# Minibinder variants against an S-adenosyl-l-methionine hydroxide adenosyltransferase C-terminal domain-containing protein

The target was a bacterial S-adenosyl-l-methionine hydroxide adenosyltransferase C-terminal domain-containing protein.

Target sequence: MLGLALIVCSALYAGESLLNASVVGVDDEYANIRTSISAVEWDRFNVPMGSSVVIKFKDMRFEATFVQTYADVSNGSWLVLVEDDHLKIAISFGHACEIMDCTIGDPLTIAVMRS

Starting minibinder sequence: SEEEAERRRARYERIVVFHGEVEENLAELRRRARSAGGGERRELERYLEKLEQNAAPVRMVIDALAAA

This is the structural model for those sequences.
């Protein structure tokens, strides 16, 4: 074994993780975006509640917060949450897919910071 | 089509209203930050940076829709 210190140092050099996904659904009233990322896939990244993540879509970039409910952020804030077995993208009291101009099948990337 | 143009116009108007609300919130937070001290000021400035970064792509969308 090269020692525990080497294994720990290797983990500390890890940067952001990129999750490639697609739009698989859009809510009728609020244009919330259902992504292809399942709850199981999301759990593997062990992202703490309240963490910031970055949504990259076309030439746009939005910073969102991982929350438990839509009410956990102020109006107009971007959020991601797990609902109906999928990671979803929303704007509190807003219309995420209208801003993004998204369509089912569109690719997107979610960047999470490791550690 | 005329239906498509109307949908695009309605989308534009909703986005402009949303962006206006974000800009008003930014203005209020900037005022609070100017009068705040220490830790509160730093927290407000961090939050302002996040909101400002998210506002830029929305302005790009508004500009693109206005040009159509």
């Amino acid at each position: 074994m090269l020692g525990l210190a080497l294994i720990v140092c290797s983990a500390l050099y890890a940067g952001e993780s990129l999750l490639n996904a697609s739009v698989v659904g859009v809510d009728d009233e609020y244009a919330n975006i259902r992504t292809s990322i399942s709850a199981v896939e999301w759990d593997r990244f062990n992202v703490p509640m309240g963490s910031s993540v970055v949504i990259k879509f076309k030439d746009m970039r939005f910073e969102a917060t991982f929350v438990q409910t839509y009410a956990d952020v102020s109006n107009g804030s971007w959020l991601v949450l797990v609902e109906d077995d999928h990671l979803k993208i929303a704007i509190s009291f807003g219309h995420a897919c209208e801003i993004m101009d998204c369509t089912i099948g569109d690719p997107l990337t979610i960047a999470v910071m490791r550690s | 089509s005329e239906e498509e143009a109307e949908r695009r116009r309605a989308r534009y108007e909703r986005i402009v209203v949303f962006h206006g609300e974000v800009e008003e919130n930014l203005a209020e937070l900037r005022r609070r930050a100017r009068s705040a001290g220490g830790g509160e000021r730093r927290e407000l400035e961090r939050y302002l940076e996040k909101l400002e970064q998210n506002a830029a792509p929305v302005r790009m969308v508004i500009d693109a829709l206005a040009a159509a």

All structures and binding effects were predicted by computation, and none was measured experimentally.

## 1. F18H

F18H, in the binder's first helix, scored below the starting sequence. The phenylalanine had rested against target G76, I91 and I99, whereas the histidine candidate could not be placed reliably on the target. Histidine is smaller and more polar, which probably made it a poorer partner for this largely nonpolar patch. The starting design remained the parent sequence.

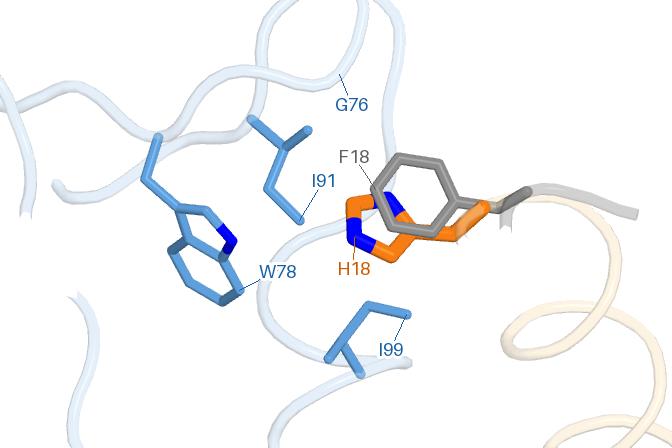
F18H beside target G76, W78, I91 and I99, with the old side chain in gray, the new one in orange and target residues in blue. Dashes in these pictures mark polar contacts in a single prediction; the discussion ignores those that don't recur across predictions.

## 2. N54S

In the second helix, N54S was predicted to boost binding greatly. The asparagine had contacted target F62 and W78 and hydrogen-bonded to the backbone of E63. Serine instead lay against target S77 and W78, with hydrogen bonding to W78 that involved both its own backbone and the tryptophan's.

Elsewhere, binder R11 gained a hydrogen bond to the target I99 backbone, and binder L51 met target G76. Binder F18 lost contact with target I99, as did binder K50 with target E63. The shorter side chain may have let both helices settle differently on the surface. This candidate became the parent sequence.

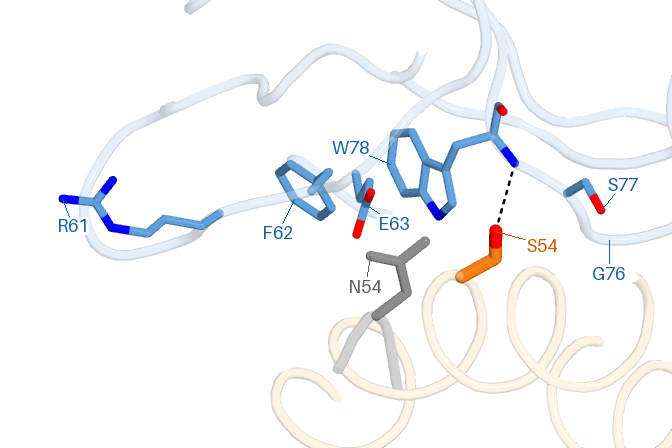
N54S with target F62, E63, S77 and W78 among the surrounding residues.

## 3. R14N

The first-helix mutation R14N was predicted to be severely damaging. Arginine had lain alongside target E98 and formed a salt bridge with it, but with asparagine no dependable binding arrangement emerged. A short, neutral amide cannot supply that charge pairing, which likely explained the result. R14 was kept.

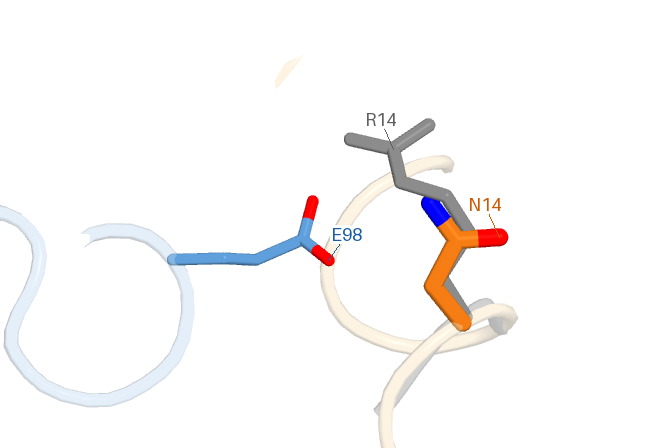
R14N overlaid on the parent's pose, next to target E98.

## 4. R11A

R11A, about a turn earlier in the same helix, scored far below the parent sequence. The arginine had hydrogen-bonded to the backbones of target E98 and I99 while touching E98 and D101. The alanine candidate's position on the target was uncertain. A methyl group has neither the reach nor the hydrogen-bond donors of arginine, so the mutation plausibly removed an anchor.

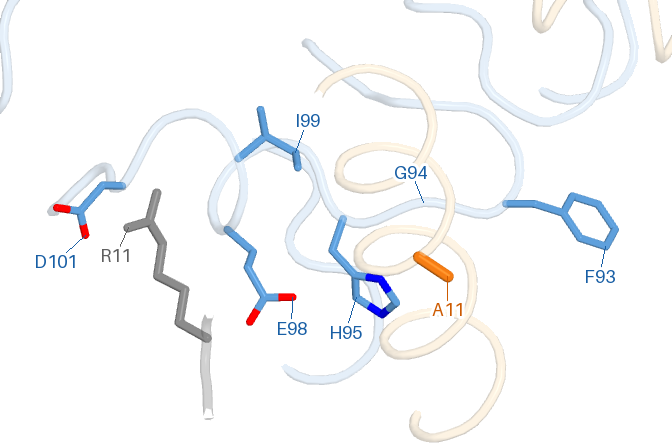
R11A superimposed on the parent's pose, near target E98, I99 and D101.

## 5. K50Y

The second-helix mutation K50Y was predicted to diminish binding sharply. In the parent sequence, the lysine donated a hydrogen bond to target S52. The tyrosine candidate gave no trustworthy complex from which to read new contacts. Tyrosine can also donate a hydrogen bond, but its rigid, uncharged ring may have fitted poorly where a flexible lysine had reached.

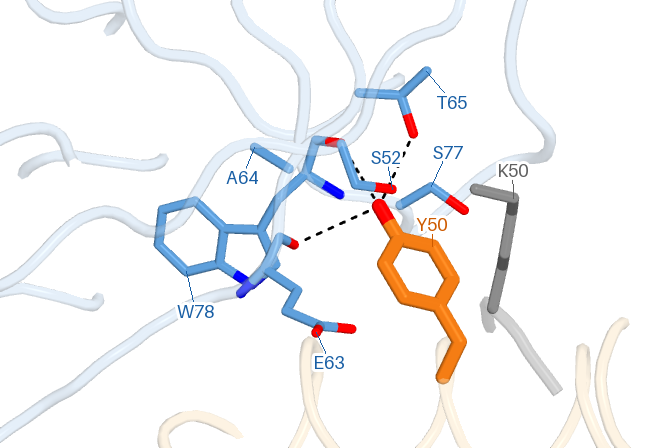
K50Y in the neighborhood of target S52, E63, T65 and W78.

## 6. F18Q

With F18Q in the first helix, the candidate scored far below the parent sequence. The phenylalanine ring had covered target G76, I91 and G94, and glutamine left the binding mode unresolved. Together with the histidine result, this suggested that the patch favored a broad nonpolar face over polar groups, which are costly to bury without partners.

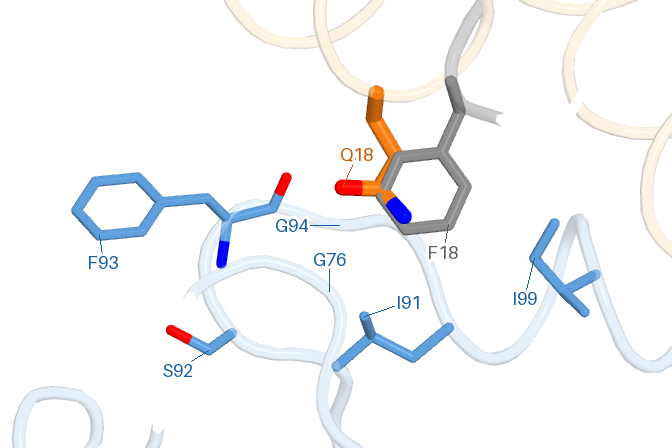
F18Q shown with target G76, I91, F93, G94 and I99.

## 7. L51M

L51M, in the second helix, was predicted to be strongly damaging. Leucine had sat against target G76, while methionine contacted target S74 instead. Binder R11 lost its hydrogen bond to the target I99 backbone, and binder S54 lost both its contact with target S77 and its bond to the W78 backbone.

All the lost interactions had arrived with N54S. Exchanging a branched side chain for a longer, unbranched one therefore seemed to undo much of that arrangement, even though both were hydrophobic. L51 stayed.

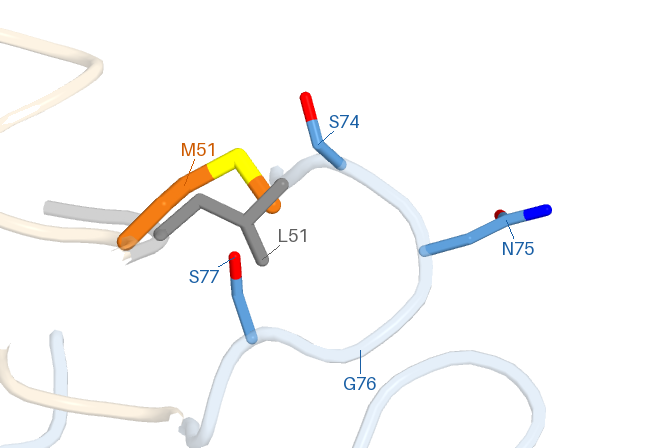
L51M beside target S74, N75, G76 and S77.

## 8. S54M

The S54M candidate scored far below the parent sequence. On the second helix, serine had fitted against target S77 and W78 and hydrogen-bonded with the latter. With methionine, the binder had no well-defined placement. The longer side chain may have crowded a site where the helix needed to approach the target closely.

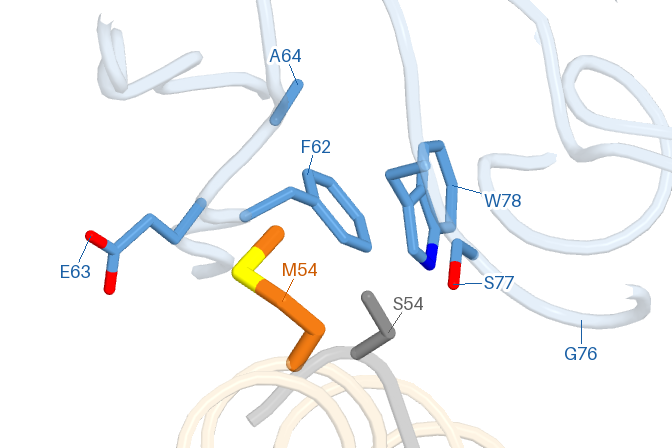
S54M laid onto the parent's pose, with target F62, G76, S77 and W78.

## 9. I15V

I15V, in the first helix, was predicted to diminish binding substantially. Isoleucine had made contact with target E98 and I99, and the valine complex was too uncertain to interpret. Valine is just one carbon smaller and may have fallen short of that surface, although the contacts did not account for so large an effect.

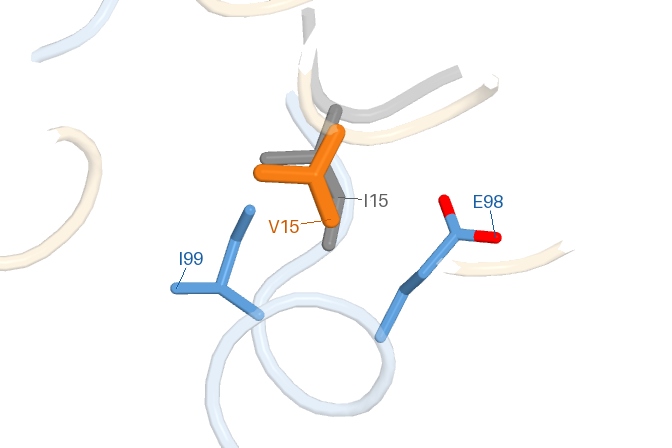
I15V next to target E98 and I99.

## 10. V22Q/Q53S

V22Q/Q53S, with one mutation in each helix, was predicted to be advantageous. In the first helix, valine had only grazed target G76, whereas glutamine hydrogen-bonded to its backbone. In the second, Q53 had made marginal contact with target E63, and serine sat more fully against it. Binder I15 lost its contact with target E98.

Either the new hydrogen bond or the closer fit could have helped, but neither mutation was examined alone. Both were carried into the new parent sequence.

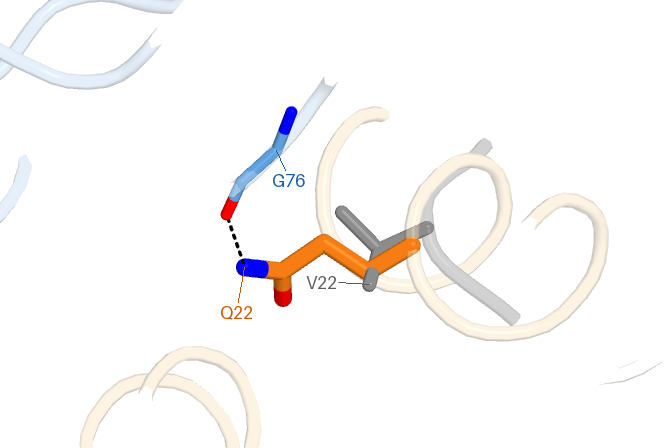
The V22Q mutation beside target G76.

## 11. R11V

The first-helix mutation R11V scored far below the updated parent sequence. Arginine had still been bonded to the backbones of target E98 and I99 and in contact with D101. Valine yielded no reliable bound structure. Like alanine, it is short and nonpolar, and its extra bulk apparently could not stand in for a long hydrogen-bond donor.

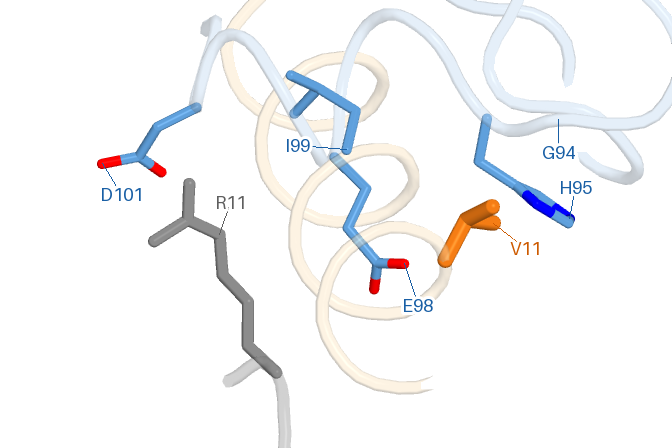
R11V overlaid on the parent's pose, near target E98, I99 and D101.

## 12. P57F

P57F, in the second helix, was predicted to boost binding. Proline had touched only target F62, while phenylalanine spread across M60, F62 and W78. Binder F18 also regained contact with target I99. Binder S54 gave up its contact with target S77 and its hydrogen bonds with W78, bonding to the target G76 backbone instead.

Better coverage of the hydrophobic patch was a likely reason for the gain. Removing a proline, which lacks the backbone NH used in helical hydrogen bonding, may also have helped. P57F joined the parent sequence.

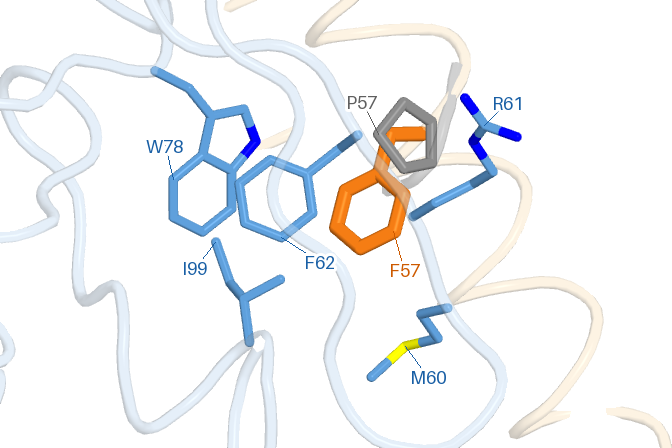
P57F with target M60, R61, F62, W78 and I99.

## 13. Y47R

Y47R, earlier in the second helix, scored above the parent sequence. Tyrosine had hydrogen-bonded to target S74 in the starting design, but by this stage it leaned against target V73. Arginine restored a hydrogen bond to S74, perhaps because its flexible side chain could reach the hydroxyl more easily. The candidate was adopted as the parent sequence.

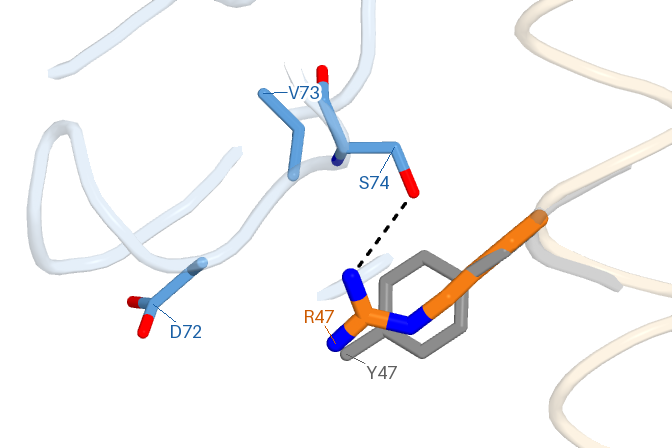
Y47R alongside target D72, V73 and S74.

## 14. S54Q

The second-helix mutation S54Q was predicted to be highly damaging. Serine had been hydrogen-bonded to the target G76 backbone, and the glutamine candidate did not settle into a credible complex. Asparagine, methionine and glutamine had now all scored below serine. Because that group included both polar and nonpolar side chains, small size appeared to matter more than polarity alone.

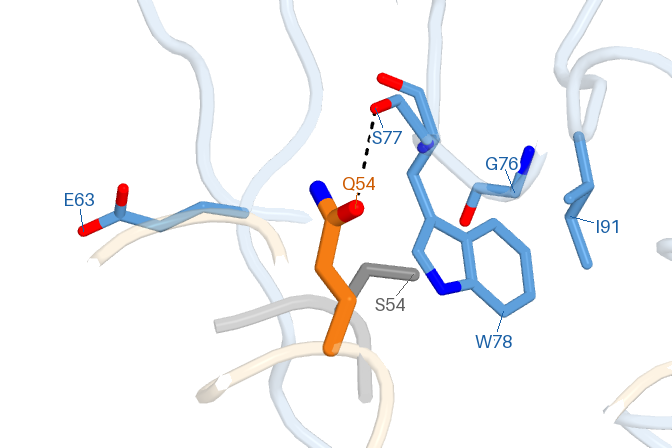
S54Q among target E63, G76, S77, W78 and I91.

## 15. F18H

F18H, made this time in the current parent sequence, was predicted to diminish binding markedly. The first-helix phenylalanine had been nestled against target G76, I91, F93, G94 and I99, and histidine again left the binder's placement in doubt. The gains elsewhere had apparently not relieved the need for a nonpolar ring here, and F18 was retained.

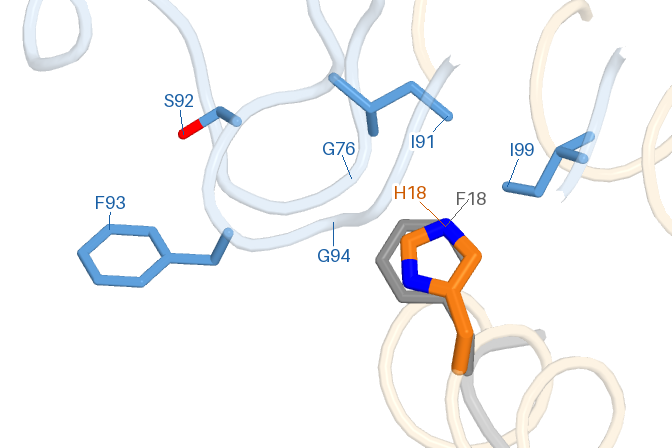
F18H with target G76, I91, F93, G94 and I99.

## 16. R11D

R11D, in the first helix, scored far below the parent sequence. Arginine had maintained its hydrogen bonds to the target E98 and I99 backbones and its contacts with E98 and D101. No convincing complex was obtained with aspartate. It shares the limited reach of alanine and valine, and its negative charge may also have been repelled by the acidic target residues.

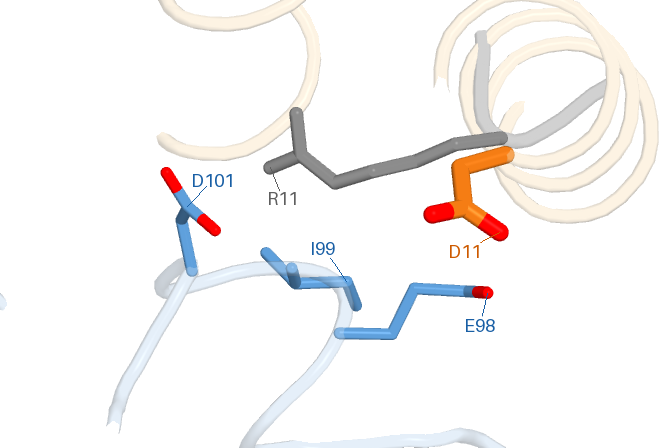
R11D superimposed on the parent's pose, beside target E98, I99 and D101.

## 17. F57L

F57L, in the second helix, was predicted to be tolerated, scoring about level with the parent sequence. Phenylalanine had contacted target M60, R61, F62 and W78, and leucine kept all but R61. Binder I15 regained contact with target E98, and binder S54 gained a hydrogen bond to target W78. A sizeable hydrophobic side chain thus seemed sufficient, without any need for aromaticity. The parent sequence kept F57.

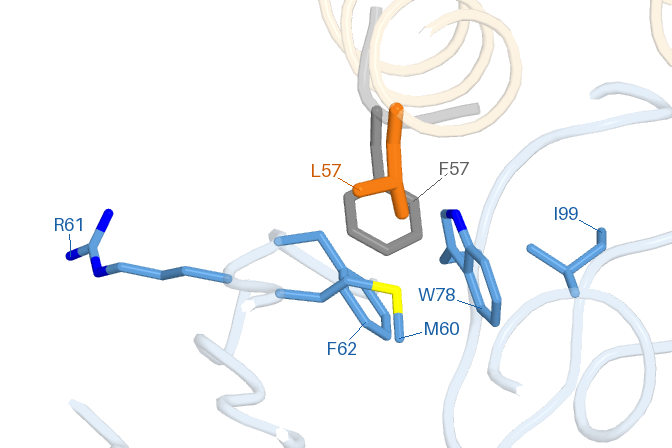
F57L beside target M60, R61, F62, W78 and I99.

## Final design

The best design was candidate 13, which carried V22Q/Y47R/Q53S/N54S/P57F. It scored far above the starting sequence, and its interface was predicted with confidence.

Final sequence: SEEEAERRRARYERIVVFHGEQEENLAELRRRARSAGGGERRELERRLEKLESSAAFVRMVIDALAAA

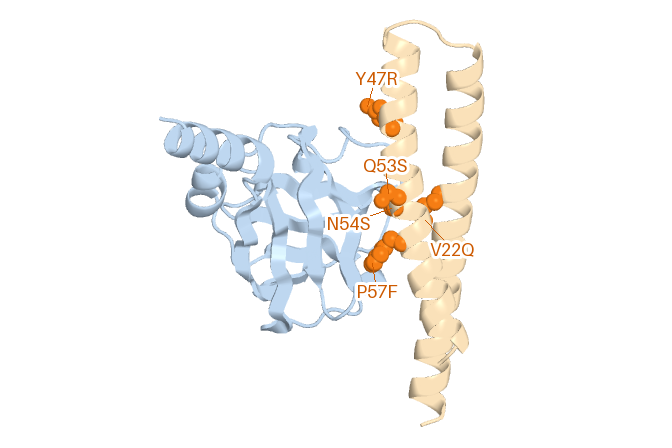
The whole final complex, with the target in pale blue, the binder in pale orange and side chains that differ from the start as orange spheres.

## What the predictions favored

On the binder's first helix, the predictions favored long, positively charged side chains facing the region around target E98. Binder R11 bonded to the backbones of target E98 and I99, and binder R14 supplied the salt bridge. Nearby, the preference was for nonpolar bulk, with binder I15 against target I99 and binder F18 across target G76, I91, F93, G94 and I99. Binder Q22 and N25 bonded to the backbones of target G76 and N75, respectively, although Q22 was assessed only together with S53, and N25 was never varied.

On the second helix, the favored pattern was flexible hydrogen-bond donors at R47 and K50, reaching target S74 and S52, followed by leucine at 51 and a small serine at 54, both beside target G76. At binder position 57, phenylalanine or leucine suited the hydrophobic patch of target M60, F62 and W78 about equally.

The predictions argued against shortening either first-helix arginine, trimming I15, or putting a polar side chain at binder position 18. They also disfavored tyrosine at 50, methionine at 51, proline at 57, and every side chain larger than serine that was examined at 54.